Engineer: The target is an Rrf2 family transcriptional regulator from Phycisphaerae, possibly just one domain of it: MLSRTSEYALRAMVCLTRHVDEWPIPGPKIAEETGIPRKYLSNVLGQLVRAGVLVATPGVGGGFRMVRRPQEVRLHEILTPFEPALGPSRPCPFGNEICGDANPCAGHARWKSVRDAYGEFLRTTSIQDVSVGQNGASGNGSGKRERQ

The starting design is a 70-residue minibinder: SSPRERRYLEFLRAHPGNSLIAIFQKEFERLAARRGLDPGIARIMAEMLLAMLREDDPELAREFEAFVNQ

The predicted pose of the binder on its target:
């Protein structure tokens, strides 16, 4: 379901969320914390920059940060660059075979409904929402009362 | 692997007859075999599964949600 590249993208984004107070985060630190091979990490981060999700700051003391706060970065923004299957002709997750409107499996109508719920989840969920429970992220950054 | 990751896998393994569960179980095990499943990734995958289960099998979704929140 998740490609290797999508998994790495999510790991990198969770890492950045955990370190929001320390942005920008150097690539070597992201690699160390996530265990992503440096070659793959460089490619993933570069694609996220090109997609407008991350900003790279060159030089000593530079690194990566999100363009917006983690509460404002939705999962679909992170995954779409790496998952062409999130489009309308994506593989059917139920049958482990390619299933679409042009070649429906027996469960195609149910699959479409589940796919739409998955898509809605990705559109409405931020990286912050799924990074809750990180002890380092629960800091006094919310000492000011947060507004809805 | 973390205690939460073990709980997710425990639930998935107990429900092999659901195709969506089987897909997620395979993915969880693949990720865990590499370096252990990062708690944040496990959380994301569990929320993805829950969102899809609510549409596919609402009763099973309720069971999963209750199990995860123990």
């Amino acid at each position: 379901m998740l490609s290797r590249t999508s998994e790495y993208a999510l790991r990198a984004m969770v890492c950045l969320t955990r370190h929001v107070d320390e942005w920008p985060i150097p690539g070597p630190k992201i690699a160390e914390e996530t265990g992503i091979p440096r070659k793959y990490l460089s490619n993933v981060l570069g694609q996220l920059v090109r997609a407008g999700v991350l900003v790279a700051t060159p030089g000593v003391g530079g690194g990566f940060r999100m363009v917006r706060r983690p509460q404002e970065v939705r999962l679909h923004e992170i995954l779409t660059p790496f998952e062409p299957a999130l489009g309308p002709s994506r593989p059917c997750p139920f049958g482990n075979e390619i299933c679409g409107d042009a070649n429906p499996c027996a469960g195609h109508a149910r699959w479409k409904s589940v796919r739409d719920a998955y898509g809605e989840f990705l559109r409405t969920t931020s990286i912050q929402d799924v990074s809750v429970g990180q002890n380092g992220a629960s800091g006094n950054g919310s000492g000011k009362r947060e507004r809805q | 692997s973390s205690p939460r990751e073990r709980r997710y896998l425990e639930f998935l393994r107990a429900h092999p007859g659901n195709s969506l569960i089987a897909i997620f179980q395979k993915e969880f095990e693949r990720l865990a075999a590499r370096r252990g499943l990062d708690p944040g990734i496990a959380r994301i995958m569990a929320e993805m599964l829950l969102a899809m289960l609510r549409e596919d099998d609402p009763e099973l979704a309720r069971e999963f949600e209750a199990f995860v929140n123990q």

How does it sit?

Analyst: Every structure and binding effect here is computed, not measured. The binder's helix 2 runs past the target's Phe94, its N-terminal Met1 and Leu2, and Glu7. Helix 3 covers a largely hydrophobic target surface formed by Leu10, Val114, Tyr118, Phe121 and Val130. At the edges, binder Arg34 forms a salt bridge with target Glu7, and binder Asp56 with target Arg110.

Engineer: The first trial is E27D. The binder's Glu27 hydrogen-bonds to the backbone of target Met1. What happens with a shorter acid?

Analyst: It is predicted to bind much better. Asp27 hydrogen-bonds to the backbone of both Met1 and Leu2 and packs against Met1. Binder Met45 now touches target Leu2, and binder Met52 reaches target Met1 and Trp111. The shorter side chain probably holds the target's N-terminus where these methionines can meet it. This becomes the template, the best design so far, on which further changes are made and judged.

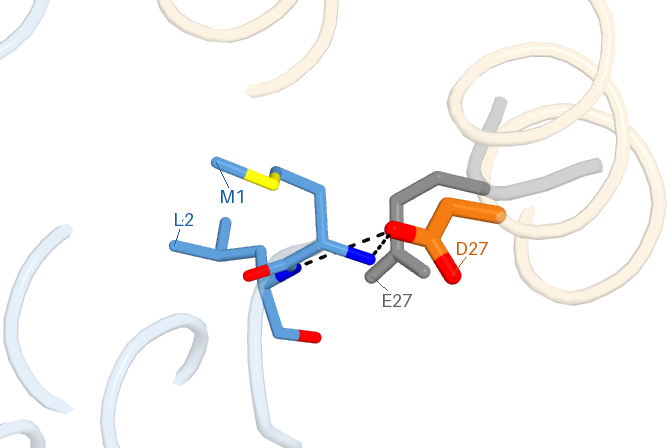
E27D beside target Met1 and Leu2, with the old side chain gray, the new one orange and target residues blue. Throughout, dashed lines are the polar contacts of just the one model drawn; the text counts only contacts that most of the models share.

Engineer: Next is I41S+M48H, in helix 3. Ile41 rests on the target's Leu10 and Arg11, and Met48 on its Leu2 and Tyr118.

Analyst: The pair is predicted to bind far worse, and no reliable pose emerges. Both changes put polar groups where hydrophobic side chains cover the target, a likely cost, though their shares cannot be separated.

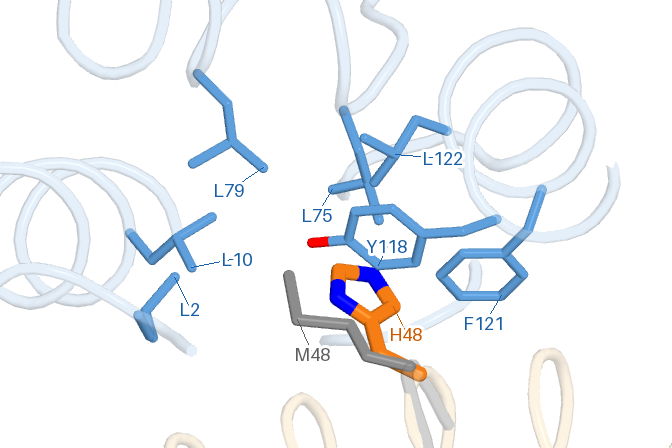
M48H overlaid on the template's pose, among target Leu2, Leu10, Tyr118 and Phe121.

Engineer: What about R35L? The binder's Arg35, in helix 2, has no consistent contact with the target.

Analyst: Predicted binding is much worse, with no dependable placement of the binder. The contacts do not explain this. Arg35 might support the binder's own structure, but that is conjecture.

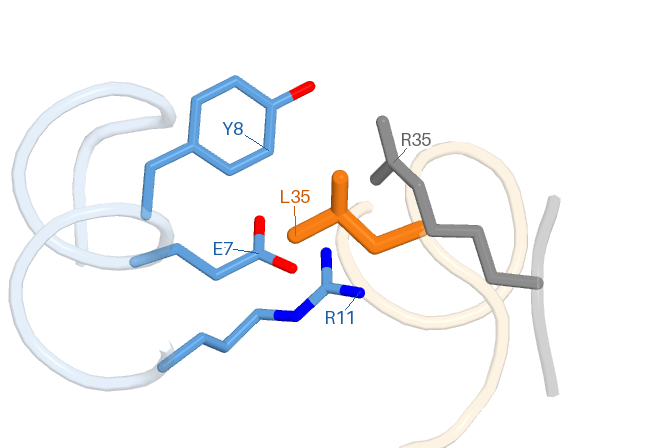
R35L overlaid on the template's pose, near target Glu7, Tyr8 and Arg11.

Engineer: I41E puts an acid in place of the isoleucine lying against target Leu10 and Arg11.

Analyst: This variant is predicted to bind much worse and has no convincing pose. Glutamate could in principle pair with Arg11, but it would also bring charge against Leu10 and close to the target's Glu7. Hydrophobic packing seems to be what this spot needs.

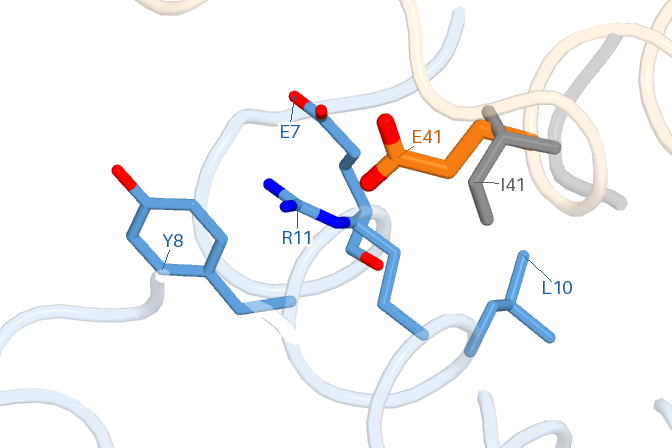
I41E overlaid on the template's pose, with target Glu7, Leu10 and Arg11.

Engineer: Now F24L+R43D. In the template, Phe24 touches target Met1, while Arg43 hydrogen-bonds to the backbone of target Asp129 and Val132.

Analyst: Together they are predicted to bind far worse, leaving the pose uncertain. Leucine offers Met1 less surface, and aspartate cannot donate arginine's hydrogen bonds. Either could be responsible.

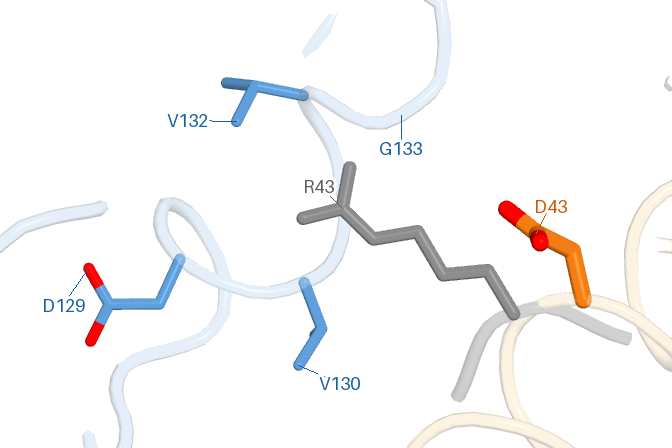
R43D overlaid on the template's pose, beside target Asp129, Val130 and Val132.

Engineer: And R43E alone, changing that same partner of the Asp129 and Val132 backbone?

Analyst: It is predicted to bind much worse. Glu43 finds no lasting contact, and the binder shifts. Binder Leu31 picks up target Leu2, but Met48 loses it, and Arg30 loses its salt bridge to target Glu7. An acid is probably a poor match for backbone carbonyls and the nearby Asp129.

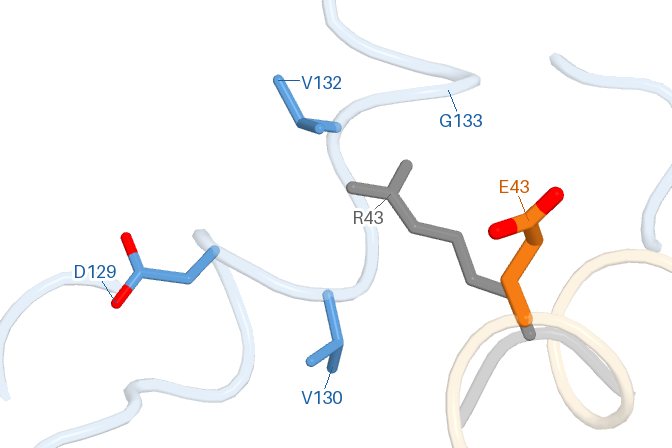
R43E near target Asp129, Val130 and Val132.

Engineer: A51Y enlarges a small helix 3 residue that sits against target Phe121. How does it fare?

Analyst: Far worse binding is predicted. Tyr51 touches target Ala117 and Glu120 as well as Phe121, but binder Met52 loses target Trp111, and binder Asp56 loses target Phe94. The ring may prop the helix away from its neighboring contacts.

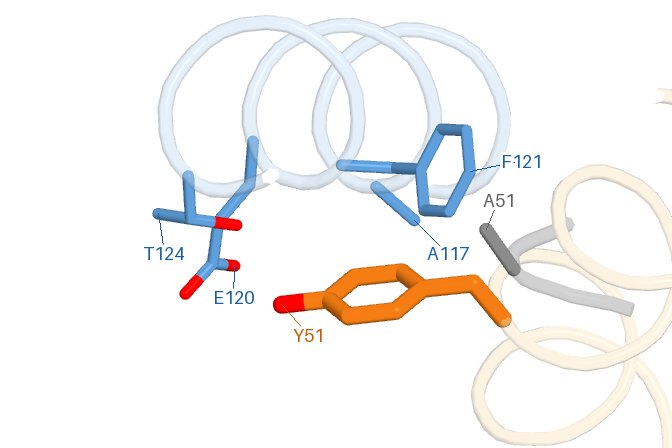
A51Y against target Ala117, Glu120 and Phe121.

Engineer: A51L places a leucine at that same contact with Phe121.

Analyst: Leucine too is predicted to bind much worse, and its pose is unreliable. With aromatic and aliphatic replacements both costly, the likely explanation is that there is little room beyond alanine's methyl group.

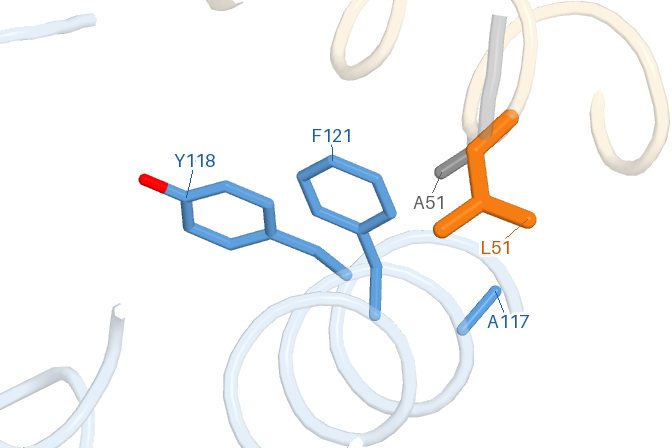
A51L with target Ala117, Tyr118 and Phe121.

Engineer: Then R35F+E55L. Arg35 has no regular target partner. Glu55 hydrogen-bonds to target Ser113 and lies along Ser113, Val114 and Ala117.

Analyst: The combination is predicted to bind far worse, with no well-defined complex. Leucine cannot make the bond to Ser113, but replacing Arg35 is already costly by itself in R35L, so this says little about position 55.

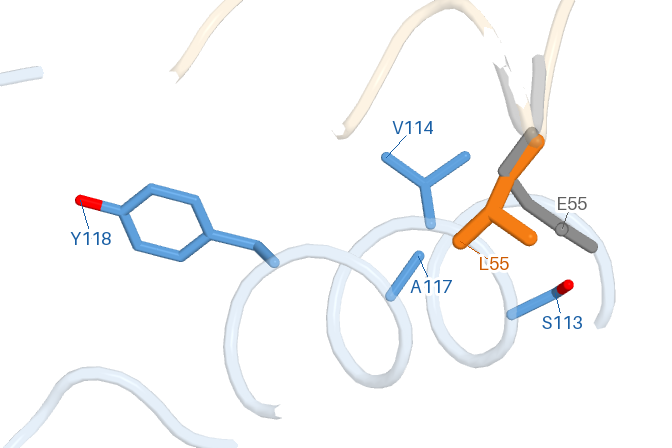
E55L overlaid on the template's pose, by target Ser113, Val114 and Ala117.

Engineer: What does P39K+R43H do? Pro39, in helix 3, makes no persistent target contact, and Arg43 bonds to the backbone of target Asp129 and Val132.

Analyst: It is predicted to bind about as well as the template, which stays unchanged. Lys39 also lacks a steady partner, while His43 packs against target Val130 and Val132. Some contacts lapse, including those of binder Arg30 and Met45 with target Leu2. Histidine's packing may make up for arginine's hydrogen bonds, although a contribution from Lys39 cannot be excluded.

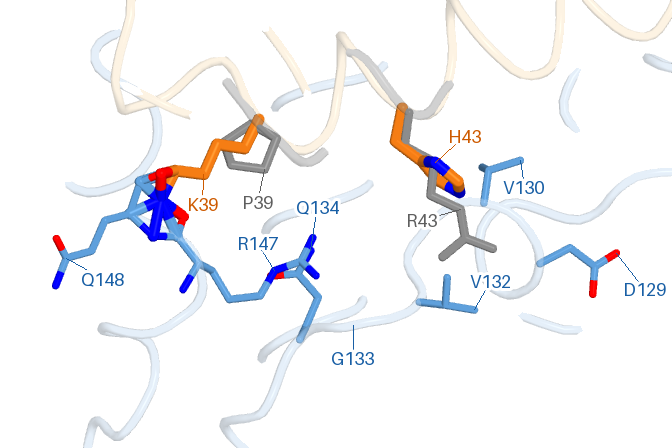
R43H and P39K, with target Asp129, Val130, Val132 and Gln134.

Engineer: I44T changes the binder isoleucine that lies between target Leu10 and Val130.

Analyst: The prediction is much worse binding. Thr44 touches both residues still, but binder Ser19 and Asp56 lose contact with target Phe94, and Met52 with target Trp111. Threonine keeps the branched shape yet is smaller and carries a hydroxyl, so it probably fills this hydrophobic site poorly.

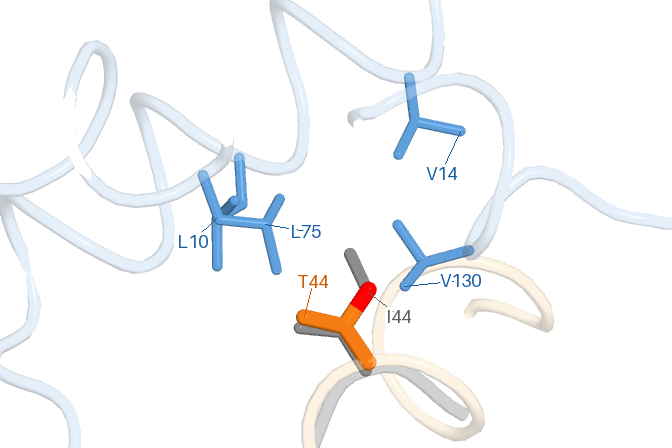
I44T among target Leu10, Val14, Leu75 and Val130.

Engineer: R43V+E55R alters both Arg43, with its bonds to the target backbone at Asp129 and Val132, and Glu55, the partner of target Ser113.

Analyst: That design is predicted to bind far worse and settles into no trustworthy pose. Valine's side chain cannot hydrogen-bond, and Arg55 reverses a charge on the helix approaching target Arg110. Both are plausible causes, and neither is isolated.

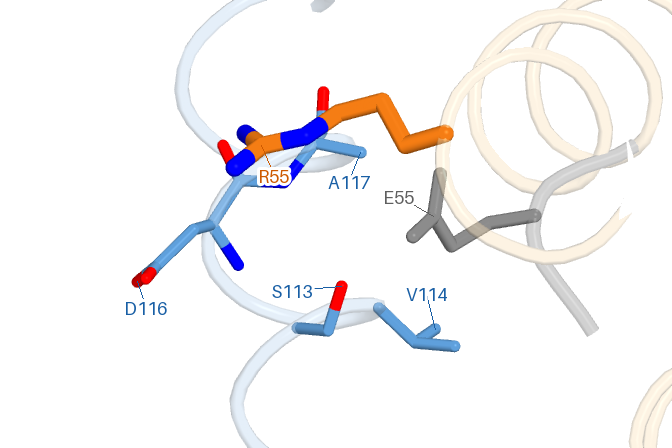
E55R near target Ser113, Val114, Asp116 and Ala117.

Engineer: How about S19A? Ser19, in helix 2, hydrogen-bonds to the backbone of target Pro93 and touches Pro93 and Phe94.

Analyst: Predicted binding is essentially unchanged, and the template keeps its serine. Ala19 has no stable target contact, while binder Ile23 gains one with Phe94. The serine's hydrogen bond seems dispensable, perhaps because water competes for it at the rim.

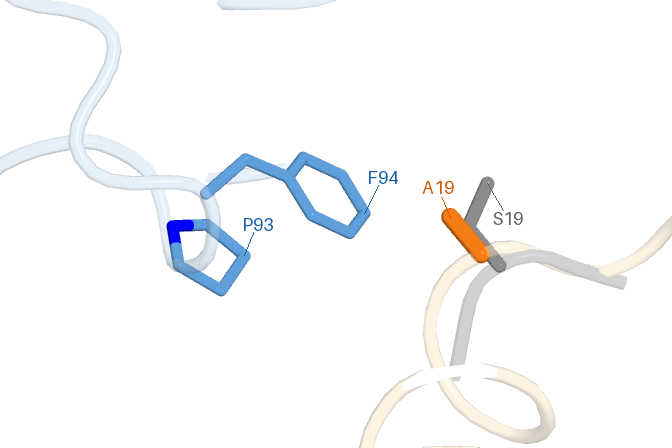
S19A beside target Pro93 and Phe94.

Engineer: I44Y swaps the isoleucine on target Leu10 and Val130 for an aromatic ring.

Analyst: It is predicted to bind much worse. Tyr44 keeps those partners and extends to target Leu2, Leu75, Leu79 and Phe121, but the binder moves. Its Met45 and Met48 come off target Leu2, and its Leu20 off target Phe94. The ring appears to win its contacts by displacing others.

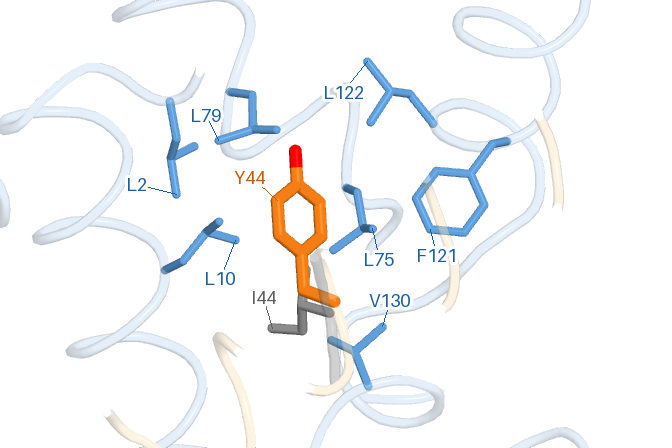
I44Y among target Leu2, Leu10, Leu75, Leu79, Phe121 and Val130.

Engineer: With R35Y, tyrosine replaces the binder arginine that lacks a fixed target partner.

Analyst: Much worse binding is predicted, without a credible pose. Leucine, phenylalanine and tyrosine all go with this result, although phenylalanine comes with another change. Arginine's charge or flexibility may matter, but the interface contacts offer no explanation.

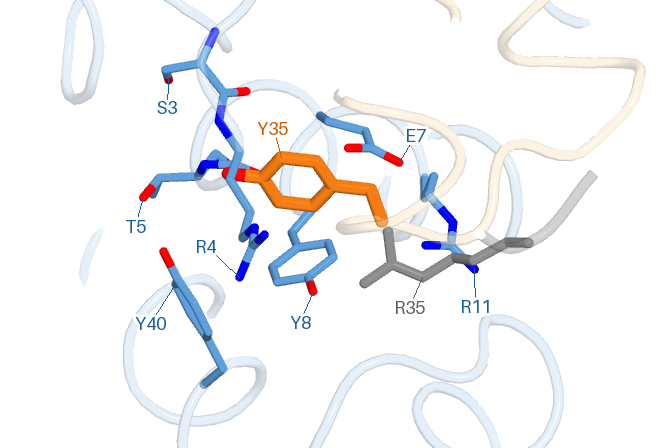
R35Y overlaid on the template's pose, near target Arg4, Glu7, Tyr8 and Arg11.

Engineer: I44L exchanges isoleucine for its isomer, again at target Leu10 and Val130.

Analyst: The leucine variant is predicted to bind far worse, and its placement is uncertain. Size and hydrophobicity hardly change, but the branch point moves. Taken with threonine and tyrosine, this suggests that the site needs isoleucine's shape as well as its nonpolar surface.

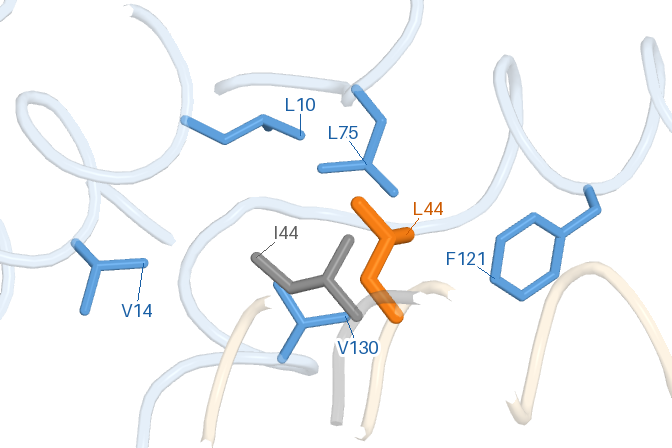
I44L with target Leu10, Val14, Phe121 and Val130.

Engineer: Now D27E+R30Y. Asp27 holds the backbone of target Met1 and Leu2. Arg30 bonds to the Leu2 backbone too, and forms a salt bridge with target Glu7.

Analyst: The pair is predicted to bind much worse, with no clear pose. It undoes the favorable E27D and removes the charge that pairs with Glu7, probably loosening the hold on the target's N-terminus. The reversal alone could be costly, so the share of R30Y is unknown.

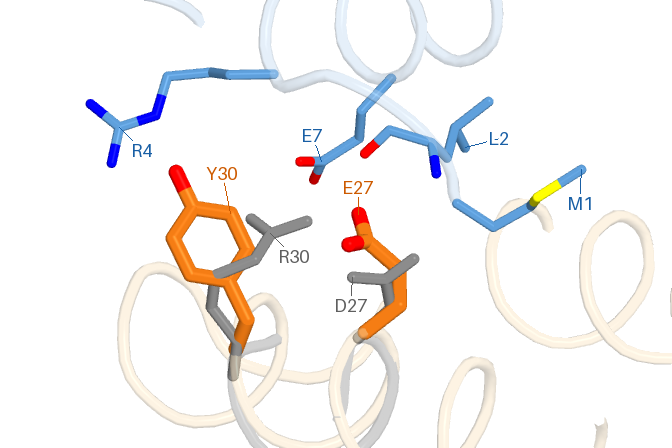
D27E and R30Y overlaid on the template's pose, by target Met1, Leu2, Arg4 and Glu7.

Engineer: L20I+L31M changes helix 2 in two places. Leu20 touches target Phe94 and Val114, and Leu31 touches target Glu7.

Analyst: This one is predicted to bind better and becomes the template. Ile20 keeps Phe94 but not Val114, Met31 stays on Glu7, and binder Asp56 loses target Phe94. No new contact explains the gain. A subtly better fit is possible, but neither change can be credited separately.

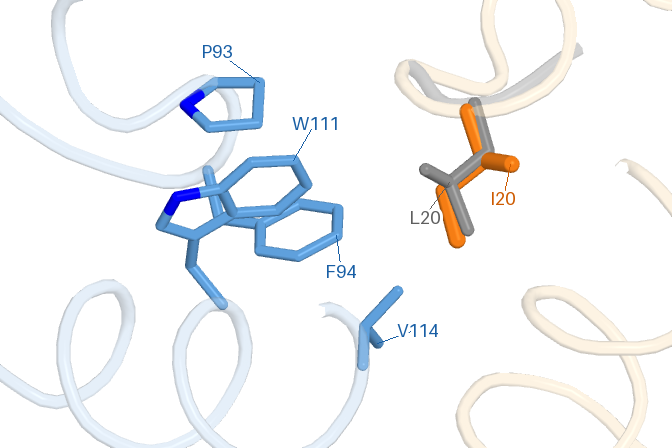
L20I near target Pro93, Phe94, Trp111 and Val114.

Engineer: Which design comes out best overall?

Analyst: The one carrying L20I+E27D+L31M, which has a confidently modelled interface and is predicted to bind far better than the start.

Its sequence is: SSPRERRYLEFLRAHPGNSIIAIFQKDFERMAARRGLDPGIARIMAEMLLAMLREDDPELAREFEAFVNQ

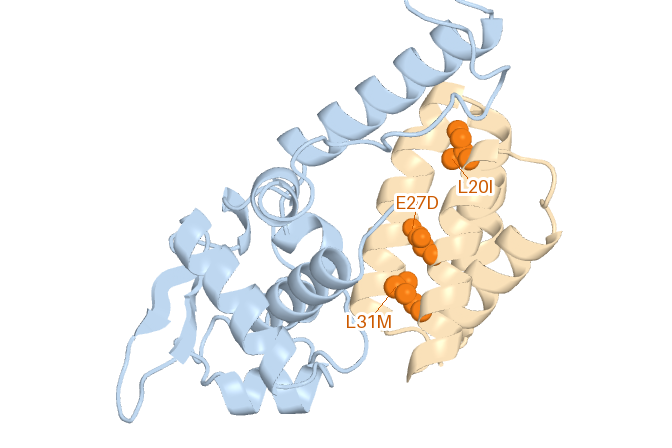
The final complex, with the target pale blue, the binder pale orange and side chains that differ from the start as orange spheres.

Engineer: So what does this target want from a binder?

Analyst: The predictions favor a short acid, Asp27, holding the backbone of the target's Met1 and Leu2. Binder Phe24, Arg30, Met45, Met48 and Met52 also contact that N-terminus, though none is changed on its own.

Along helix 3, they favor closely fitted nonpolar side chains: Ile41 on target Leu10 and Arg11, Ile44 between target Leu10 and Val130, and a small Ala51 against target Phe121. In helix 2, they favor Ile20 on target Phe94 together with Met31 on target Glu7.

At the edges, the best model keeps Glu55 bonded to target Ser113, and salt bridges from Arg34 and Asp56 to target Glu7 and Arg110. Position 43 suits arginine, with histidine tolerated alongside P39K, and position 19 accepts serine or alanine.

The predictions weigh against acids at binder positions 41 and 43, bulk at 51, a smaller, larger or differently branched residue at 44, and hydrophobic or aromatic replacements for Arg35, despite its lack of an obvious partner. Extra contacts from one large side chain do not pay here when they come at the expense of the surrounding fit.